Scientist: The target is a bacterial ABC-type ATPase with a predicted acetyltransferase domain, possibly just one domain of it.

Target sequence: MGKRLSKKVKFLLQKSRESALLAVEIYNKPNMTFRSGGYIVLMIIAWTSLFHAIFERQKVKYFYKNKGGRYIRVDSEKKAWELKKCLNKYFKNNNPPERKNL

Starting minibinder: QRERIRFDDEIDLVVYDEDGDEPEPDARGLVVETDEDGRILIYVPFEKDSPARRSLVALLEAYERFEQ

Structure prediction before any mutation:
Amino acid sequence: MGKRLSKKVKFLLQKSRESALLAVEIYNKPNMTFRSGGYIVLMIIAWTSLFHAIFERQKVKYFYKNKGGRYIRVDSEKKAWELKKCLNKYFKNNNPPERKNL
Amino acid sequence: QRERIRFDDEIDLVVYDEDGDEPEPDARGLVVETDEDGRILIYVPFEKDSPARRSLVALLEAYERFEQ
Repeated sequence: MGKRLSKKVKFLLQKSRESALLAVEIYNKPNMTFRSGGYIVLMIIAWTSLFHAIFERQKVKYFYKNKGGRYIRVDSEKKAWELKKCLNKYFKNNNPPERKNL
Repeated sequence: QRERIRFDDEIDLVVYDEDGDEPEPDARGLVVETDEDGRILIYVPFEKDSPARRSLVALLEAYERFEQ
């Protein structure tokens, strides 16, 4: 109750939840031969967006910078950390046992 | 054998072990039903102790911790 989430944090969390739902639904799709691959991709998106929500709430800048200290951009958007980078940053500052479940 | 996990306000996941009592899919191969309280149940067949099952459970637990 004591947590008010910014609009950006809510968006990232919703993206994560929707990606997880799609991942689950893949096992219910008929005639799909790429179920495990589809599940894995969507789960990676879900976890990544959750970490982005966590970093956004913590005011951590989860974007890549070039050697000059400026943000790298793709199509006018900052290039955000992918899952591997997020995991390294999160668990470097937090060493909880659940890392092995990712 | 079956583990019921709350996904959100409308949906529960029912994770079942494929060597147990498997639910029947509908004509389109979907395994979804509505319980007596009107919640949508999505059945997910994961192998016992699979990385996929552990990742899903960990993700859902992480949502709960995030919102606490």

Colleague: All structures and effects here are computed, and none is confirmed by experiment.

Scientist: What does p.Phe7Ile do in the binder's first strand?

Colleague: It comes out far behind in the prediction. Phe7 rests against target Ala20 and Leu21 and makes a backbone hydrogen bond to Arg17. With isoleucine, no reliable pose emerges, perhaps because its branching near the backbone fits poorly.

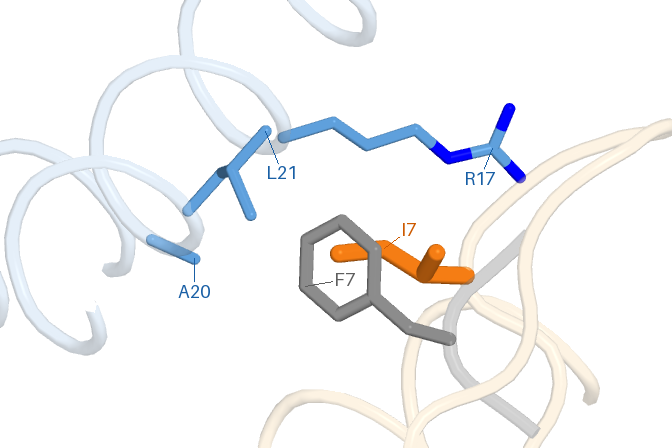
p.Phe7Ile beside target Arg17, Ala20 and Leu21, with the old side chain gray, the new one orange and target residues blue. In every panel, a dashed line is a polar contact in that particular model; the text goes by what most predictions agree on, which may be fewer bonds.

Scientist: And p.Phe66Gln, in the binder's helix?

Colleague: It is computed to be strongly unfavorable, and the placement becomes uncertain. Phe66 sits among target Leu5, Val9, Leu13, Ala53, Ile54 and Arg57, a largely hydrophobic pocket that probably suits a polar amide badly.

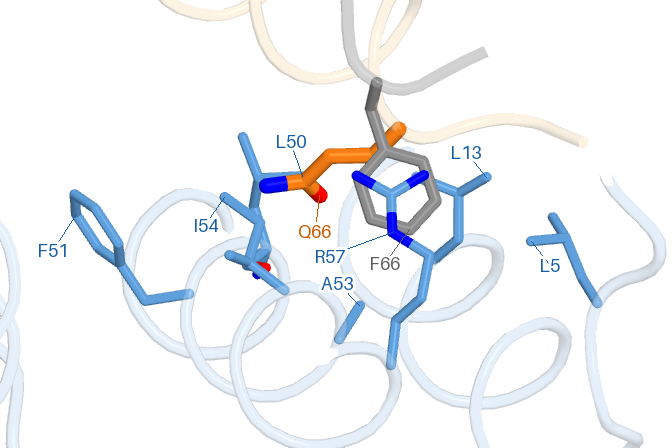
p.Phe66Gln, overlaid on the earlier pose, near target Leu13, Ile54 and Arg57.

Scientist: What about p.Phe46His, in the fourth strand?

Colleague: That is much less likely to bind, by the model. Phe46 lies against target Tyr27 and Tyr39. Histidine yields no dependable complex, suggesting that a smaller, more polar ring is a poor substitute.

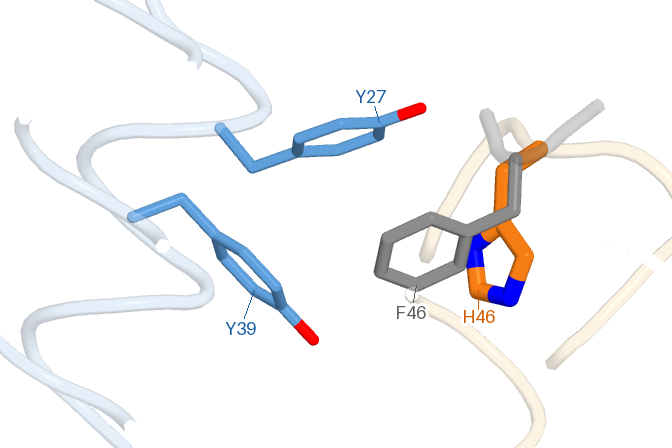
p.Phe46His with target Tyr27 and Tyr39.

Scientist: How does p.Phe66Lys fare?

Colleague: It falls far behind in the prediction, with no settled pose. Lysine would replace the ring with a positive charge in that greasy pocket, near target Arg57.

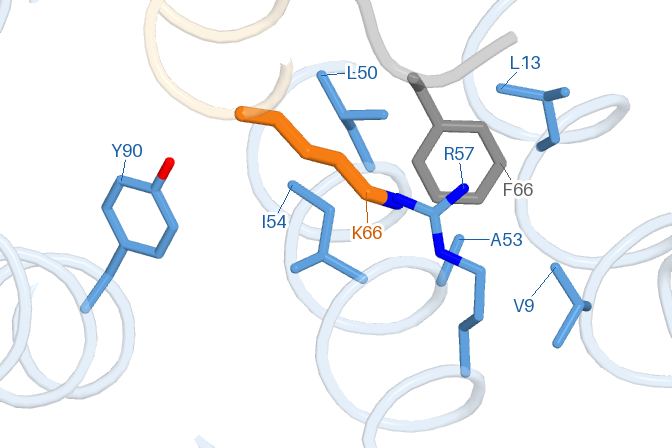
p.Phe66Lys, overlaid on the earlier pose, near target Val9, Leu13, Ile54 and Arg57.

Scientist: And p.Glu3Arg/p.Phe7Leu/p.Tyr63Leu together?

Colleague: The combination is computed to be highly unfavorable and cannot be placed confidently. Glu3 has no steady target contact to lose, but the helix's Tyr63 touches target Leu13 and Leu50 and hydrogen-bonds to Ser16 and the Arg17 backbone. Removing both aromatic rings may cost too much, though no single mutation can be blamed.

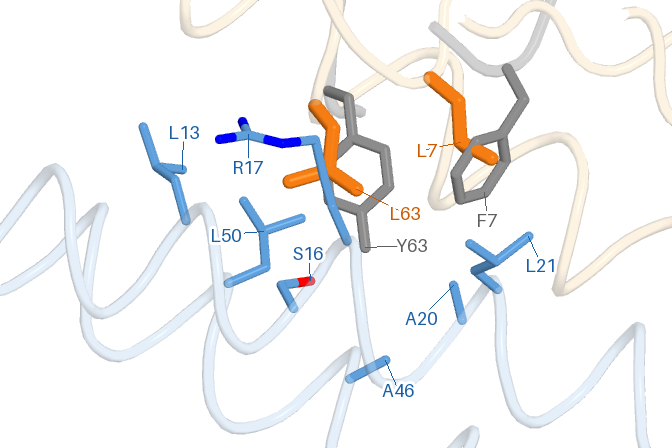
p.Tyr63Leu and p.Phe7Leu near target Ser16, Arg17, Leu21 and Leu50.

Scientist: What happens with p.Phe7Leu/p.Ser55Ala?

Colleague: The candidate is less likely to bind, by the model. Leu7 keeps the contacts with target Arg17 and Leu21 but loses Ala20. In the helix, Ser55 hydrogen-bonds to target Trp47, which alanine only grazes. Either loss could matter.

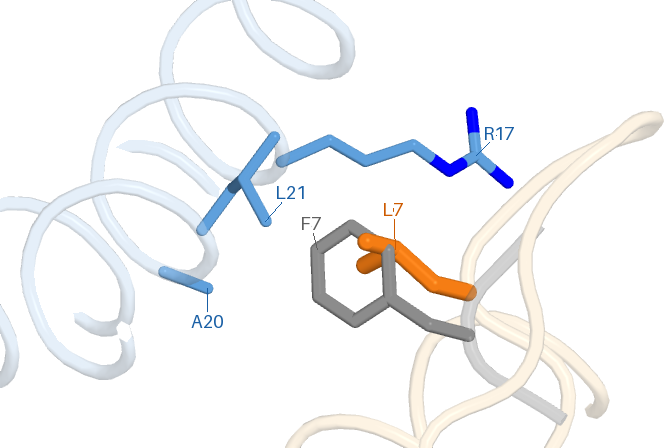
p.Phe7Leu beside target Arg17, Ala20 and Leu21.

Scientist: And p.Ala52Val/p.Tyr63Ala, both in the helix?

Colleague: That comes out behind in the prediction. Val52 keeps alanine's contacts with target Tyr39 and adds Tyr27, but Ala63 gives up the tyrosine's hydrogen bonds and nearly all its packing. Binder Leu59 gains target Ala46 and Leu50, while Phe66 loses Leu5. The gap left by tyrosine plausibly outweighs the gains.

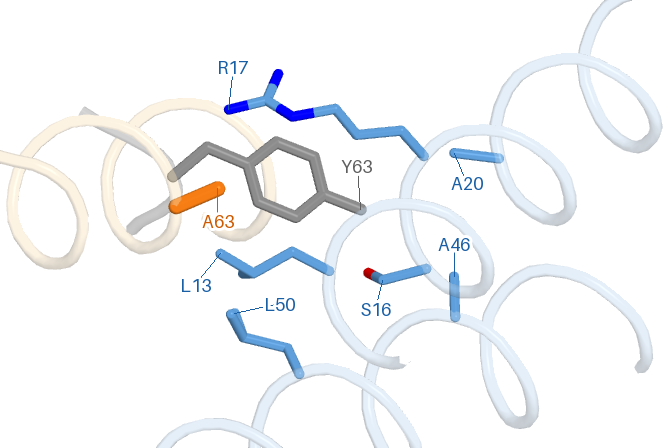
p.Tyr63Ala near target Leu13, Ser16, Arg17 and Leu50.

Scientist: What about p.Gly29Asn, in a binder loop?

Colleague: It is computed to be favorable and becomes the template, the design that later mutations build on. Glycine brushes target Asn28, and asparagine only brushes Glu25, Asn28 and Lys29, while binder Phe46 loses target Tyr39. These contacts do not explain the gain.

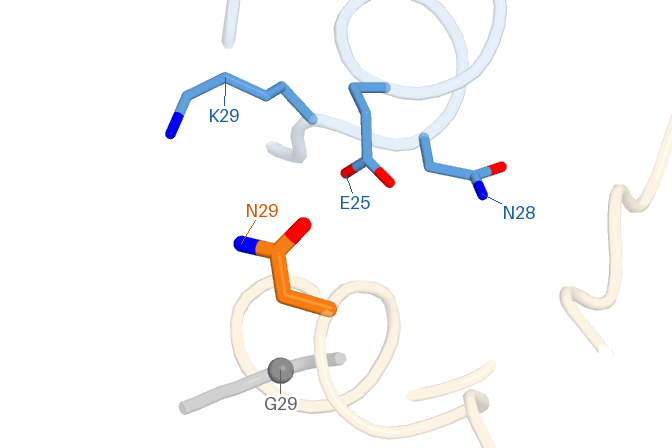
p.Gly29Asn, with the old binder overlaid on the new pose, near target Glu25, Asn28 and Lys29.

Scientist: How does p.Ala52Leu/p.Leu59Phe compare with that template?

Colleague: It is less likely to bind, by the model. Leu52 extends from target Tyr39 to Tyr27 and Ile40, and Phe59 spreads beyond Met43 and Trp47 to Ser16, Ala20, Ala46 and Leu50. However, binder Phe7 and Ser55 lose their hydrogen bonds, and those of Tyr63 rearrange. The added bulk may displace its neighbors.

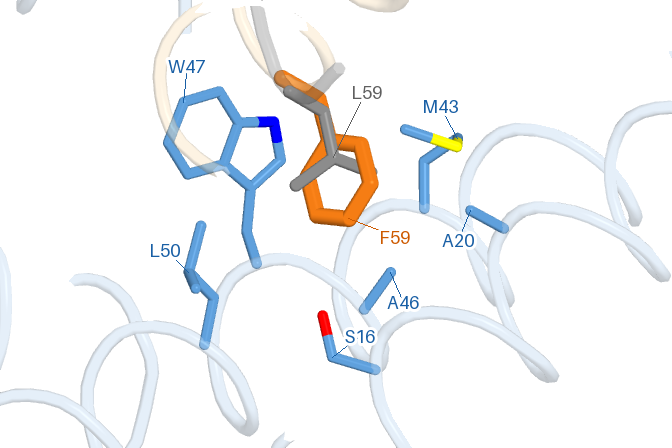
p.Leu59Phe among target Ser16, Ala20, Met43, Trp47 and Leu50.

Scientist: And p.Pro45Leu/p.Glu47Ala/p.Ala52Leu?

Colleague: This candidate comes out ahead in the prediction and is the new template. Leu52 again adds target Tyr27 and Ile40, and binder Phe46 regains Tyr39. Strand position 45 stays marginal, and loop position 47 loses a faint touch on target Tyr27. Fuller hydrophobic packing around the tyrosines may help, but the mutations are not separated.

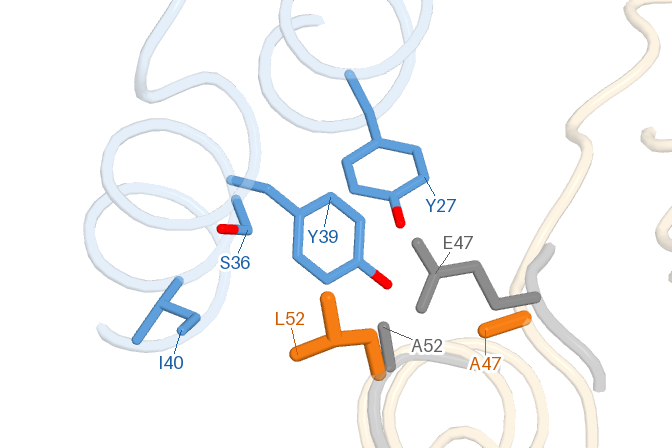
p.Ala52Leu and p.Glu47Ala near target Tyr27, Ser36, Tyr39 and Ile40.

Scientist: What does p.Leu13Met/p.Tyr63Phe do?

Colleague: It comes out about level in the prediction, so the template stays. In the binder's second strand, Leu13 hardly reaches target Val24, whereas methionine packs against it and Leu21. Phe63 keeps tyrosine's packing without its hydrogen bonds. The ring may matter more than the hydroxyl, unless methionine is compensating.

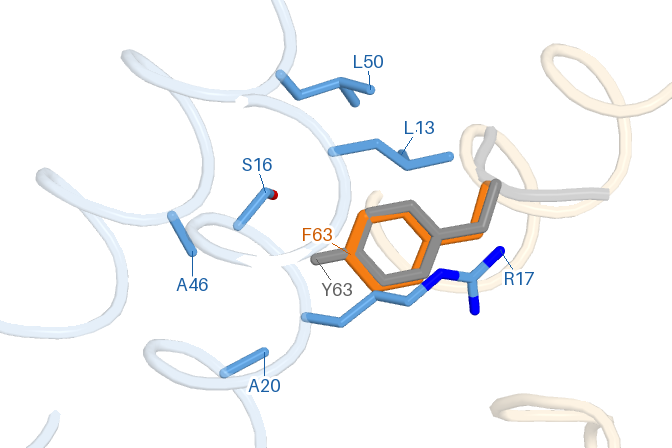
p.Tyr63Phe near target Leu13, Ser16, Arg17 and Leu50.

Scientist: And p.Leu13Ile/p.Phe66Pro?

Colleague: The pair is computed to be very unfavorable, leaving no trustworthy pose. Binder Leu13 has little contact to lose. Proline removes the pocket-filling ring and tends to disrupt helices, making it the likelier cause.

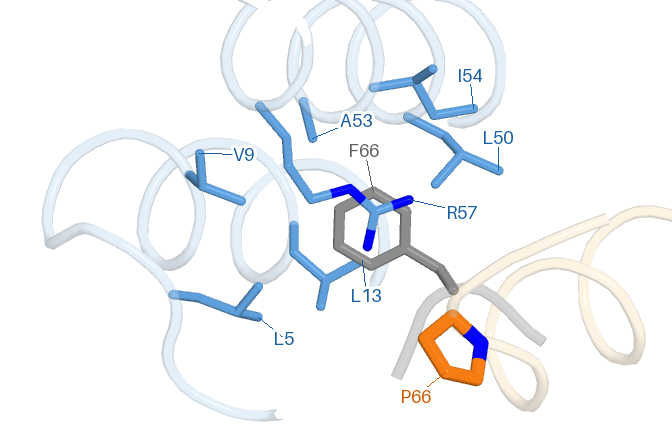
p.Phe66Pro, overlaid on the earlier pose, near target Leu5, Val9, Leu13 and Ile54.

Scientist: What about p.Val44Ile/p.Phe46Trp, in the fourth strand?

Colleague: That is far less likely to bind, by the model. Position 44 still meets target Val24, and position 46 still meets Tyr27 and Tyr39. Yet binder Leu56 loses Val24, and Phe7 loses packing against target Arg17. The larger side chains may wedge the surfaces apart.

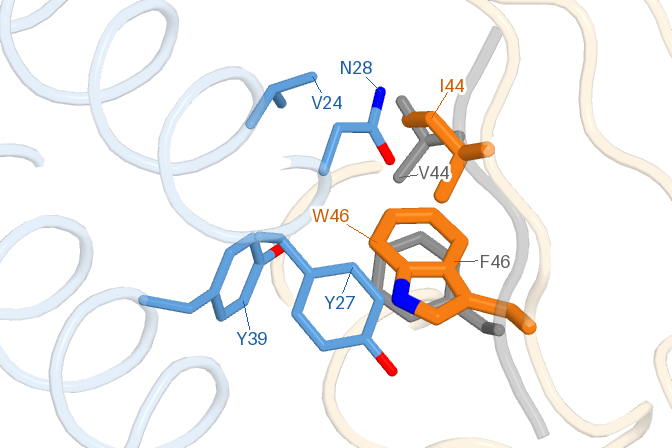
p.Val44Ile and p.Phe46Trp beside target Val24, Tyr27, Asn28 and Tyr39.

Scientist: How about p.Phe7Leu/p.Asp26Pro?

Colleague: It is computed to be favorable and takes over as the template. Leu7 retains target Arg17 and Leu21 but drops Ala20. Pro26 replaces a loop aspartate with no steady contact and only skims target Arg35. Nearby, though, binder Glu24 now packs against target Tyr27 and Arg35, and Pro25 makes a backbone hydrogen bond to Arg35. Proline may stiffen the loop in a useful shape, although its effect is not isolated.

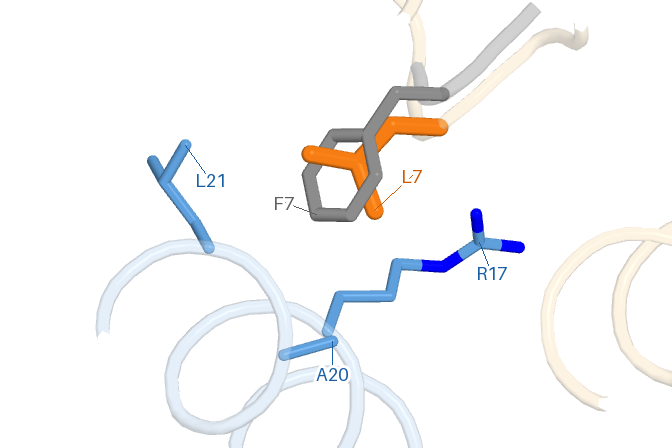
p.Phe7Leu with target Arg17, Ala20 and Leu21.

Scientist: And p.Asp8Ser/p.Leu59Phe?

Colleague: It lands far behind in the prediction. First-strand position 8 only grazes target Arg17, before and after. Phe59 adds target Ser16 and Ala20, and binder Ala62 and Tyr63 gain contacts. But Leu7 loses its backbone hydrogen bond to target Arg17, and binder Glu24 loses its packing on target Tyr27.

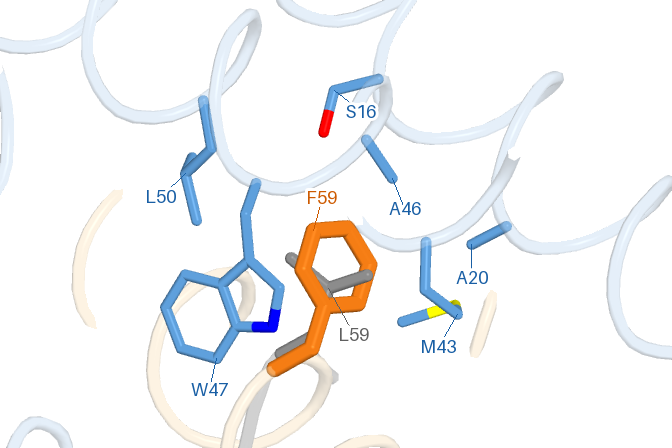
p.Leu59Phe near target Ser16, Ala20, Met43 and Trp47.

Scientist: What does p.Leu59Phe do alone?

Colleague: It is much less likely to bind, by the model, with the same contacts gained and lost. So this mutation suffices for the drop. Leucine already meets target Met43, Ala46, Trp47 and Leu50, and the ring presumably overfills that space, shifting the binder.

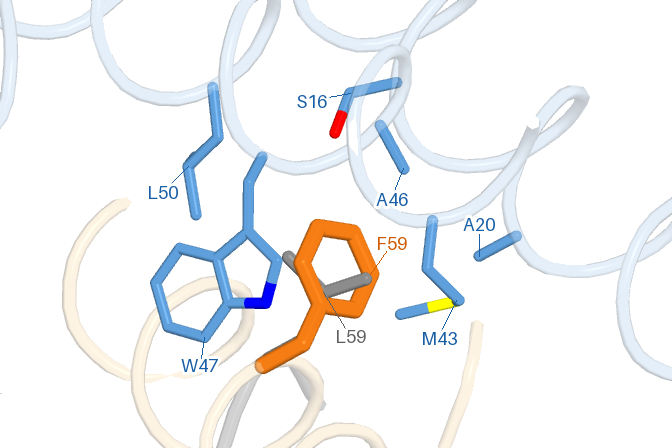
p.Leu59Phe beside target Met43, Ala46, Trp47 and Leu50.

Scientist: And p.Asp8Ser alone?

Colleague: It is computed to be roughly neutral and is not kept. Serine, like aspartate, scarcely touches target Arg17. Binder Glu24 loses its packing on target Tyr27, while binder Arg6 no longer sits close to the like-charged Arg17. These shifts may be minor or may cancel.

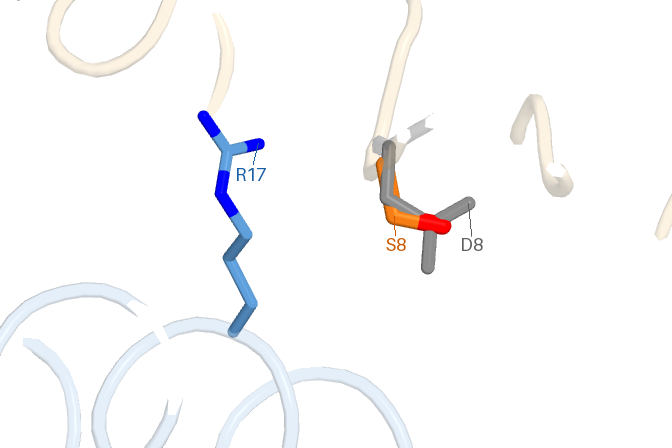
p.Asp8Ser beside target Arg17.

Scientist: Which design is best overall?

Colleague: The one carrying p.Phe7Leu/p.Asp26Pro/p.Gly29Asn/p.Pro45Leu/p.Glu47Ala/p.Ala52Leu. It comes out far ahead of the start in the prediction, with a confidently modelled interface.

Final sequence: QRERIRLDDEIDLVVYDEDGDEPEPPARNLVVETDEDGRILIYVLFAKDSPLRRSLVALLEAYERFEQ

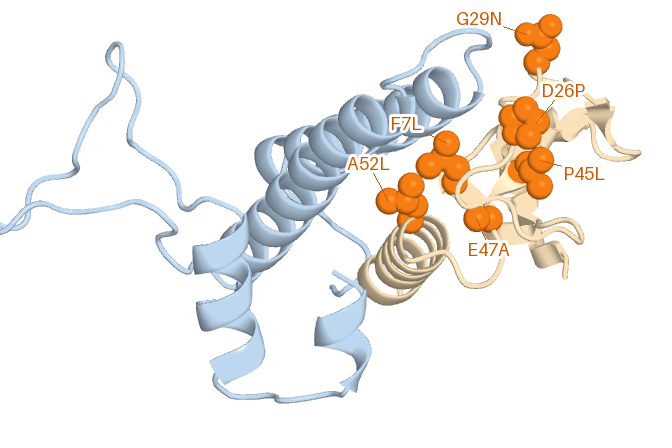
The final complex, with the target pale blue, the binder pale orange and side chains that differ from the start as orange spheres.

Scientist: So what does this target want from a binder?

Colleague: The predictions favor hydrophobic side chains of the right size along the binder's helix: Phe66 in the pocket by target Leu13 and Ile54, an aromatic ring at 63 by Ser16 and Arg17, and Leu59 against Met43 and Trp47. Around target Tyr27 and Tyr39, they favor binder Phe46, with Leu52 alongside.

The best design also keeps polar links from binder Leu7 and Glu67 to target Arg17, from Ser55 to Trp47, and from the loop preceding Pro26 to Arg35. Its Asn29 helps for reasons the contacts leave unclear.

The predictions argue against polar or charged residues at binder position 66, histidine at 46, isoleucine at 7 and phenylalanine at 59. Less certainly, they discourage proline at 66, shrinking the ring at 63 and enlarging 44 and 46 together. Extra contacts appear worthwhile only when the surrounding interface stays in place.